# Minibinder edits against a Flavobacteriaceae adhesin head GIN domain protein

Target, an auto-transporter adhesin head GIN domain-containing protein from Flavobacteriaceae: MKQIYVFLTAALMACTMHAQEDYTDLVQIGDNITIGEPTGSSYQHIDVPRKNFIIKRGGIANISSLNNLTVTVTDINYGENPKITFKRSNNQKFFRVYKTMTASLNGAIASGELRLPKMEGKGSIVR

Starting design, an 86-residue minibinder: SDRIYVEIRYEDGVEGEVLLSKKGKVAGQLFYRGFVFSKLYRKSELLSEEERRELFRELLRVAREKGISEEVVEDFMELIEKVVNQ

The predicted pose of the binder on its target:
């Protein structure tokens, strides 16, 4: 039975799973988070508006613009599927039209679509 | 604040991040030419030596697909465990 548990743990790192690790203790309102690369051809855990809706509102539908963007957490909805709401840290709009976006927190952290919150004044190690 | 954040950069360009929560959970993420893995630890969920070896083998398999050395994965896992055991 231990091998089954180890397989499930490893599988969570390789694909989207419904029994994800809970990262809610690691994130709080005001945190700065960097958006990473999408899990596949598109983001799976960040709620990206559809391109045609972005364009219809006069926005720029460049989804790759999210990669490496710094965002600030403005709200956390706790529950069985925790969601965070965030804004651009520079207070500009996403795609020139949206003030905030949302993400499924646990999947986003587990997949690297969101990086861990950065803390000022904490050390770096070079090896 | 009450959280501990550690960033590590390896000579070959691998980047790691470790974050300890207020409740004693530790998260680690590893990156090399994109995302490699994310792992969450709790003290109460620490594995036996055999289970740890099996987990290390599985994480190493994933990391090797990206060209990351066994030494780097081992060092990063040790860093996570050191932070967990603070």
């Amino acid at each position: 039975m231990k091998q089954i548990y180890v397989f499930l743990t490893a599988a969570l790192m390789a694909c989207t799973m419904h029994a994800q690790e809970d990262y809610t203790d690691l994130v709080q309102i005001g945190d700065n988070i960097t958006i990473g690369e999408p899990t596949g051809s598109s983001y799976q855990h960040i709620d990206v508006p559809r391109k045609n809706f972005i364009i219809k509102r006069g926005g720029i539908a460049n989804i790759s613009s999210l990669n490496n963007l710094t965002v600030t957490v403005t709200d956390i909805n706790y529950g069985e599927n925790p969601k965070i709401t965030f804004k651009r840290s520079n207070n500009q709009k996403f795609f020139r039209v949206y003030k905030t976006m949302t993400a499924s927190l646990n999947g986003a952290i587990a997949s690297g679509e969101l990086r861990l919150p950065k803390m000022e004044g904490k050390g770096s190690i070079v090896r | 604040s009450d959280r501990i954040y550690v960033e590590i950069r390896y000579e070959d360009g691998v980047e790691g991040e470790v974050l300890l929560s207020k409740k004693g959970k530790v998260a680690g993420q590893l990156f090399y030419r994109g995302f490699v893995f994310s792992k969450l630890y709790r003290k109460s969920e620490l594995l036996s030596e055999e289970e740890r070896r099996e987990l290390f083998r599985e994480l190493l398999r994933v990391a090797r697909e990206k060209g990351i050395s066994e030494e780097v994965v081992e060092d990063f896992m040790e860093l996570i465990e050191k932070v967990v055991n603070q």

The starting design laid its four strands against two parts of the target: the stretch from E21 to D31, and the tail from I109 to R127. The site mixed acidic, basic and hydrophobic side chains with exposed backbone. All structures and outcomes here were computed, and none was confirmed by experiment. Every edit was made to the binder, starting from the best design so far.

## 1. L19E+F35Y

The L19E+F35Y variant was predicted to be a far worse binder than the starting design. It could not be placed reliably. Binder L19 had nestled among target L26, L116, P117 and M119, and F35 had rested against target S111 and G112. Burying a charge in that hydrophobic patch was a plausible cause, though the edits were not separated.

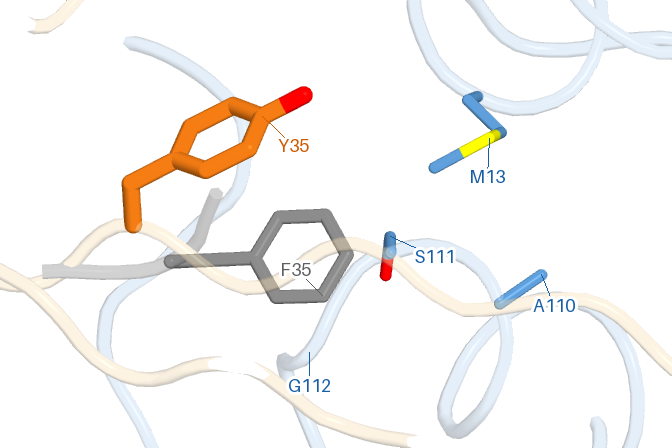
F35Y laid onto the earlier pose near target M13, A110, S111 and G112, with the old side chain gray, the new one orange and target residues blue. Each close-up shows one of several predicted models, with close polar atoms joined by dashes; only those that persist from model to model count as bonds in the text.

## 2. I8Y+E58I

The predicted effect of I8Y+E58I on binding was strongly unfavorable. No dependable complex emerged. Binder I8 had touched target I125 and R127, while E58, on helix 2, lay outside the interface. Tyrosine may have crowded the target's tail, but either edit could have been responsible.

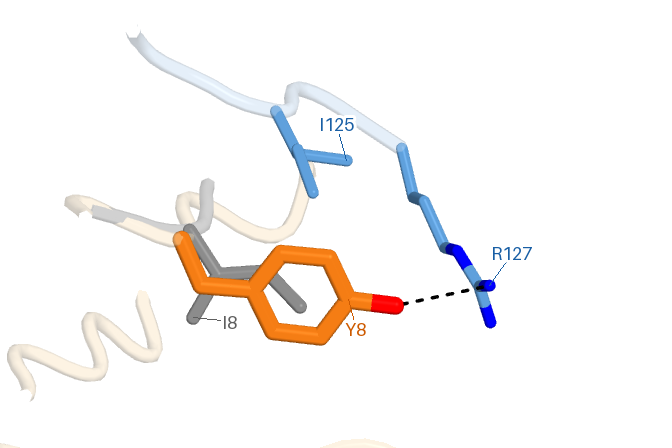
I8Y with target I125 and R127.

## 3. F31V+L79I

Modelling of F31V+L79I gave essentially unaltered binding. Binder F31 had leaned on target R115, which the smaller valine only brushed. Position 79 traded a faint contact with target I125 for one with R127, and binder I8 lost touch with R127. The ring at 31 appeared dispensable in this pairing, but neither edit was kept.

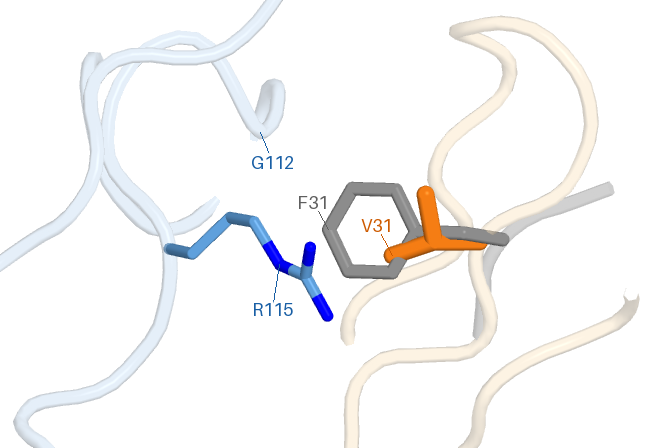
F31V with target G112 and R115.

## 4. L40H+D75W

For predicted binding, L40H+D75W was highly detrimental. The pose became uncertain. Binder L40 had lain along target E21, D22 and Y23, with a backbone hydrogen bond to E21, and D75 had formed a salt bridge with target R127. Histidine is more polar than leucine and tryptophan cannot supply a negative charge, so either may have hurt.

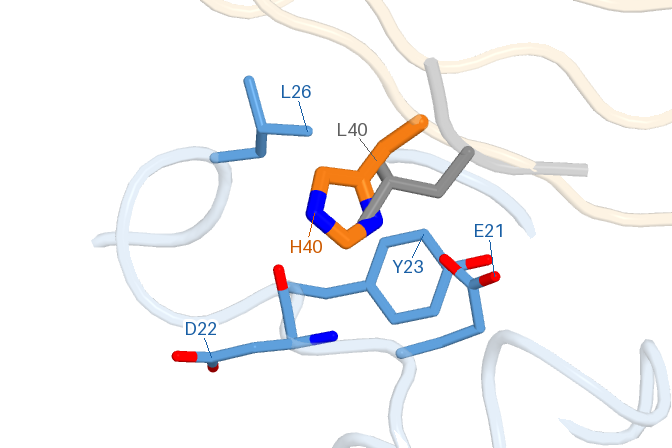
L40H with target E21, D22, Y23 and L26.

## 5. F35K+E54W

The F35K+E54W variant looked like a far worse binder in the predictions. Its placement was unreliable. Lysine replaced the ring that had covered target S111 and G112, and tryptophan added hydrophobic bulk at a binder position with no lasting target contact. Both substitutions of F35 had now fared badly, but each had a companion edit.

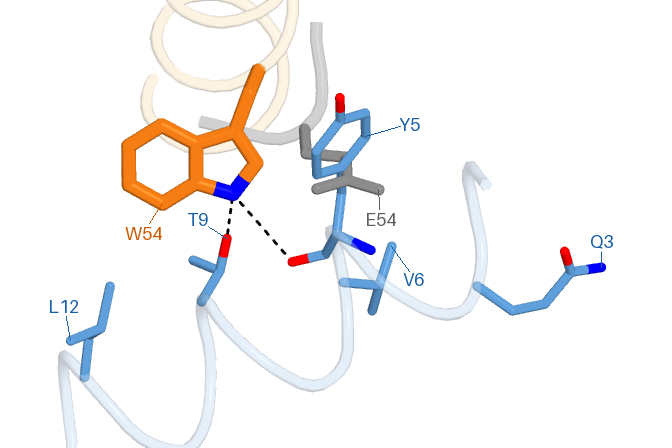
E54W with target Q3, Y5, V6, T9 and L12.

## 6. E17L

The computed effect of E17L was strongly unfavorable for binding. No trustworthy pose remained. Binder E17, on strand 2, had formed a salt bridge with target R115. Leucine cannot pair with arginine that way, which suggested that this basic part of the target wanted an acidic partner.

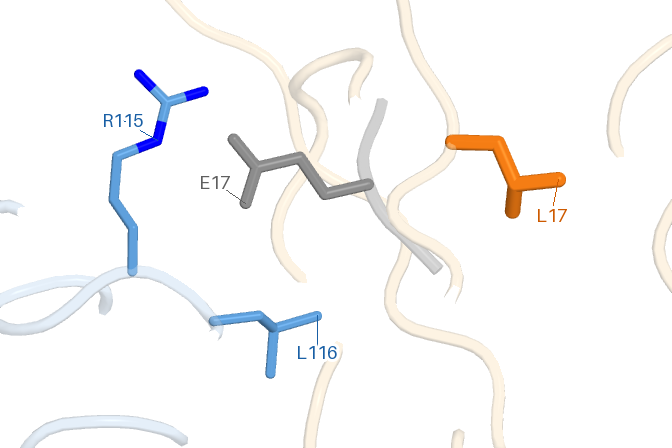
E17L laid onto the earlier pose near target R115 and L116.

## 7. V6G

Modelling of V6G showed improved binding, and it became the best design so far. On strand 1, valine had pressed against target I125, whereas glycine only grazed G123. Binder R3 gained a hydrogen bond to target Q28, and F31 reached target G112. Binder I8 lost target R127, and E17 lost its bridge to target R115. Removing the side chain may have let the tail settle differently.

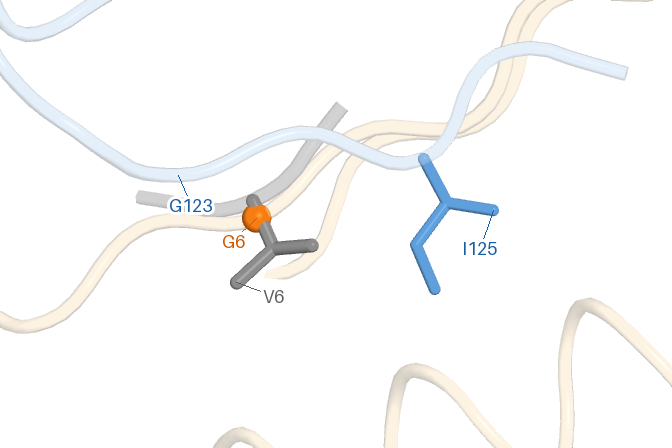
V6G with target G123 and I125.

## 8. Q29M+L79Y

Q29M+L79Y was predicted to be very harmful to binding. The variant had no well-defined position on the target. Binder Q29 had hydrogen-bonded to the backbone of target I109, L114 and L116, which methionine's side chain cannot replicate. That was a likely cost, although tyrosine also added bulk at 79, where leucine had just skimmed target I125.

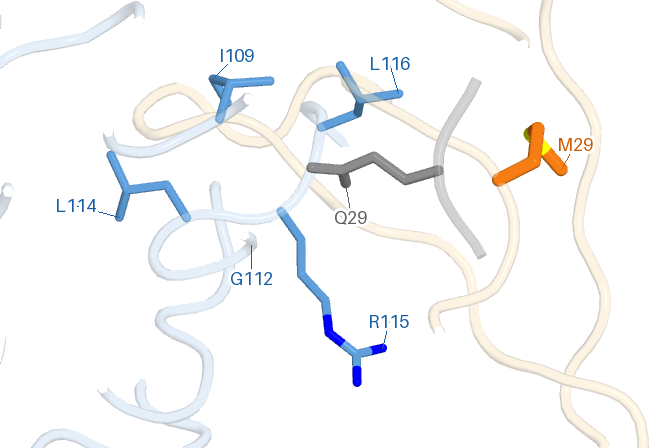
Q29M laid onto the earlier pose near target I109, G112, L114, R115 and L116.

## 9. G28V

The G28V variant was predicted to be a better binder and was carried forward with V6G. Glycine had grazed target L116, and valine made no persistent target contact. Binder L19 picked up target L116, while E17 switched its salt bridge from target K118 back to R115. Valine favors strands, so it may have helped indirectly by steadying strand 3.

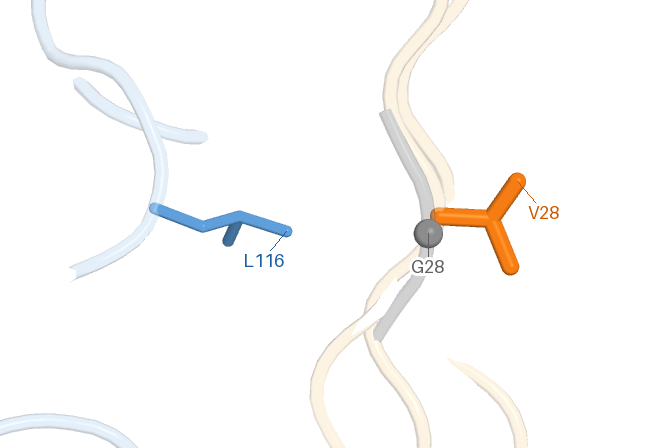
G28V with target L116.

## 10. E15P+E71R

The predicted effect of E15P+E71R was favorable, and both edits joined the best design so far. Proline gave up the salt bridge from binder loop residue E15 to target R115, and position 71 stayed clear of the target. Binder R3 gained contact with target L26, E78 reached target I125, and R9 no longer sat near the like-charged target K118. Contacts from binder L19 to target L116 and F35 to target S111 disappeared. These indirect shifts did not reveal which edit helped.

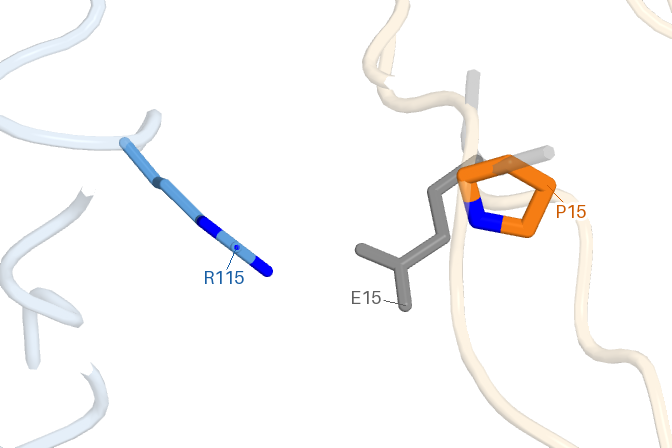
E15P with target R115.

## 11. L40E

Modelling of L40E gave severely impaired binding. Leucine had spanned target E21, D22 and Y23, but glutamate touched only E21. Binder S21 and K23 also stopped resting against target D25. An acid beside the target's acidic residues was probably repelled, and it gave up leucine's hydrophobic contact with Y23.

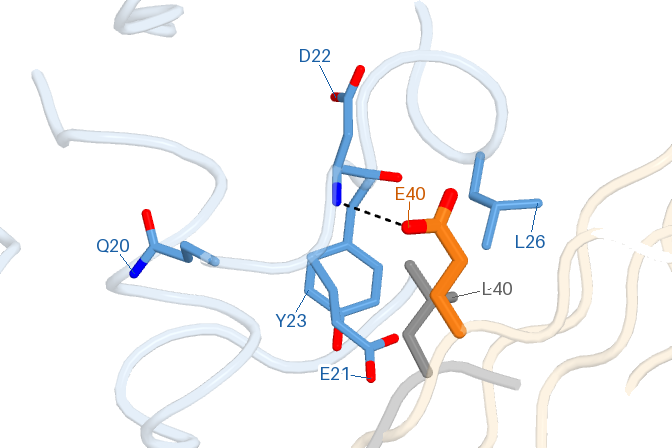
L40E with target Q20, E21, D22, Y23 and L26.

## 12. A27I

For modelled binding, A27I was highly detrimental. Isoleucine met the same target residues as alanine: Y23, L26 and L116. However, binder R3 lost its side-chain contact with target L26 and its hydrogen bond to Q28, and binder S21 also lost L26. The pocket seemed to have room only for something small, with extra bulk displacing neighboring contacts.

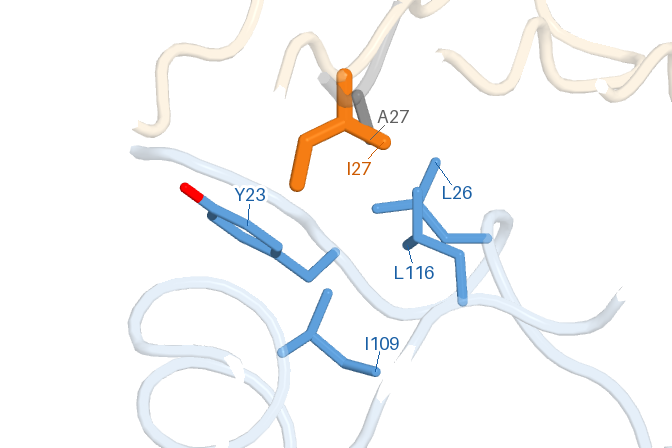
A27I with target Y23, L26, I109 and L116.

## 13. E7D

The E7D variant was predicted to bind neither better nor worse than the best design so far, and was not kept. The shorter acid lost the salt bridge to target K118, but still hydrogen-bonded to target S124 and retained backbone pairing with I125. That pairing probably mattered more than the bridge.

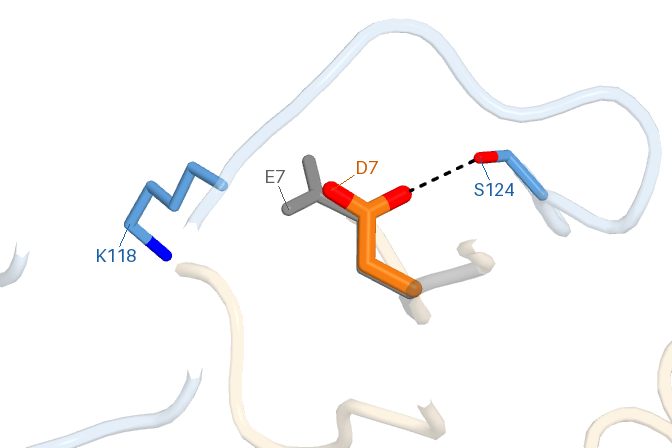
E7D with target K118 and S124.

## 14. R3F

The computed effect of R3F on binding was strongly unfavorable. The complex could not be modelled with confidence. Binder R3 had formed a salt bridge with target D31, hydrogen-bonded to Q28 and the L26 backbone, and lain against M119. Phenylalanine could offer hydrophobic contact but none of the polar bonds, which likely explained the drop.

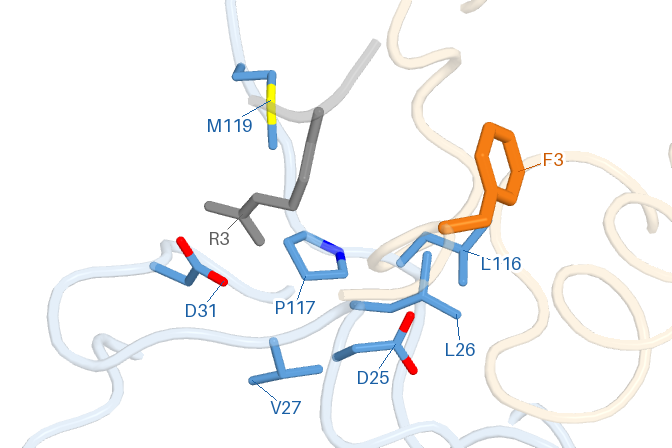
R3F laid onto the earlier pose near target D25, L26, V27, D31, L116, P117 and M119.

## 15. S38L

Modelling of S38L showed greatly impaired binding. No convincing arrangement was found. Binder S38, on strand 4, had hydrogen-bonded to the backbone of target I109 and sat against A110. Leucine lacked the hydroxyl and was probably too large so close to the target helix.

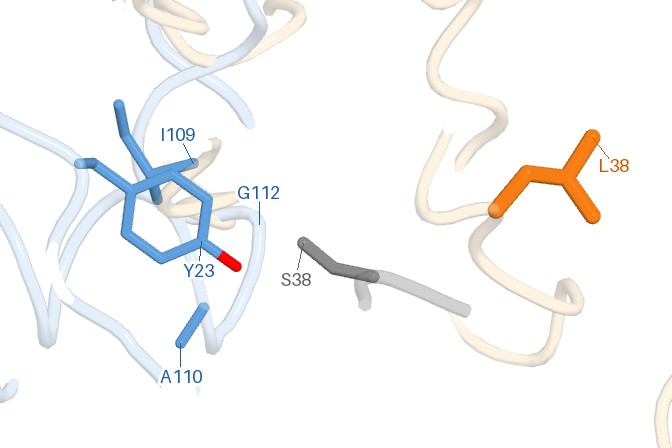
S38L laid onto the earlier pose near target Y23, I109, A110 and G112.

## 16. G6A

For predicted binding, G6A was very detrimental. Glycine had lightly touched target G121, G123 and S124, whereas alanine pressed against G123. Binder E7, I8 and L79 gained contacts along the tail, but R3 lost target Q28 and Y5 lost target M119. Since glycine had also beaten valine, any side chain here may have shifted the tail unfavorably.

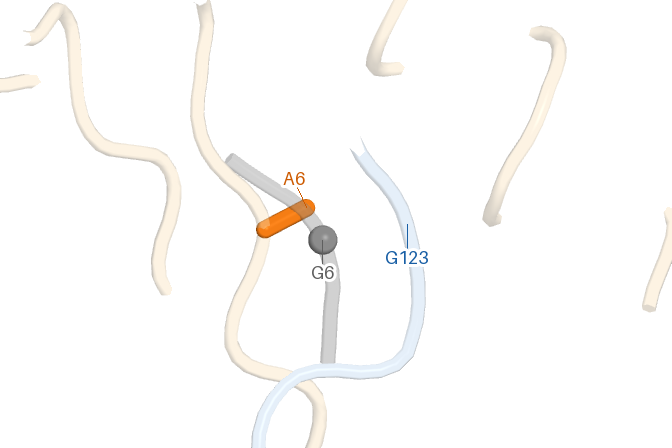
G6A with target G123, showing the old binder laid onto the new pose.

## 17. Q29L

The Q29L variant was predicted to be a far worse binder than the best design so far. Leucine touched target I109 and L116 but lost glutamine's hydrogen bonds to the backbone of I109, L114 and L116. Binder A27 also lost target L116. This single edit supported the reading of variant 8: the target's exposed backbone seemed to need a polar partner.

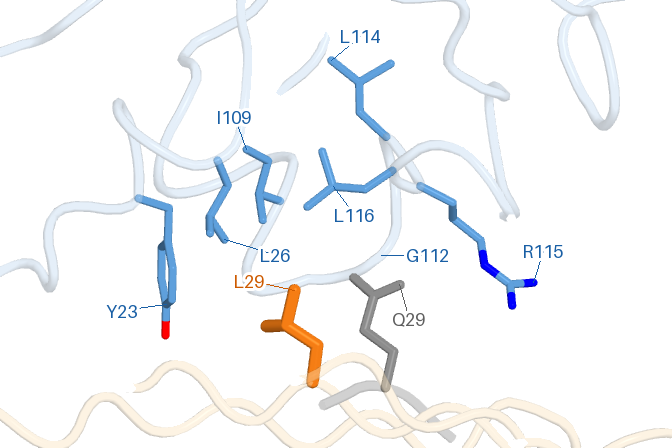
Q29L with target Y23, L26, I109, G112, L114, R115 and L116.

## Final design

The best design overall came from variant 10 and carried V6G+E15P+G28V+E71R. It was predicted to bind far better than the starting design, with a confidently modelled interface.

Final sequence: SDRIYGEIRYEDGVPGEVLLSKKGKVAVQLFYRGFVFSKLYRKSELLSEEERRELFRELLRVAREKGISERVVEDFMELIEKVVNQ

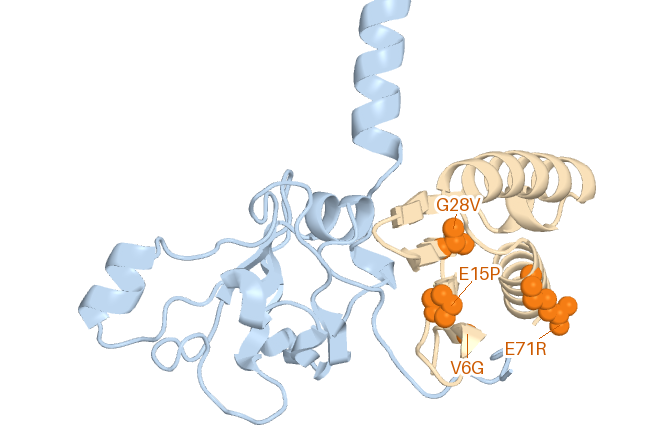
The final complex, with the target pale blue, the binder pale orange and side chains that differ from the start as orange spheres.

## What the target wanted

The predictions favored polar side chains matched to specific partners. These were glutamine at binder position 29 for the target backbone from I109 to L116, serine at 38 for the I109 backbone, arginine at 3 for target Q28 and D31, and glutamate at 17 near target R115 and K118. Hydrophobic replacements fared much worse at each.

They also favored little or no side chain in tight spots, with glycine at binder position 6 and alanine at 27, and leucine rather than an acid at 40, against target Y23. Valine at 28 helped, apparently indirectly. Binder L19 in the hydrophobic patch, K25 beside target D22 and D25, and D75 beside target R127 persisted in the final interface, though none was tested alone. Binder positions 7 and 9 paired with the tail's backbone, and 7 accepted either acid.

Overall, the predictions favored preserving that backbone pairing while avoiding extra bulk in small pockets, negative charge beside target E21 and D22, and hydrophobic residues in place of those that bond to the target's backbone.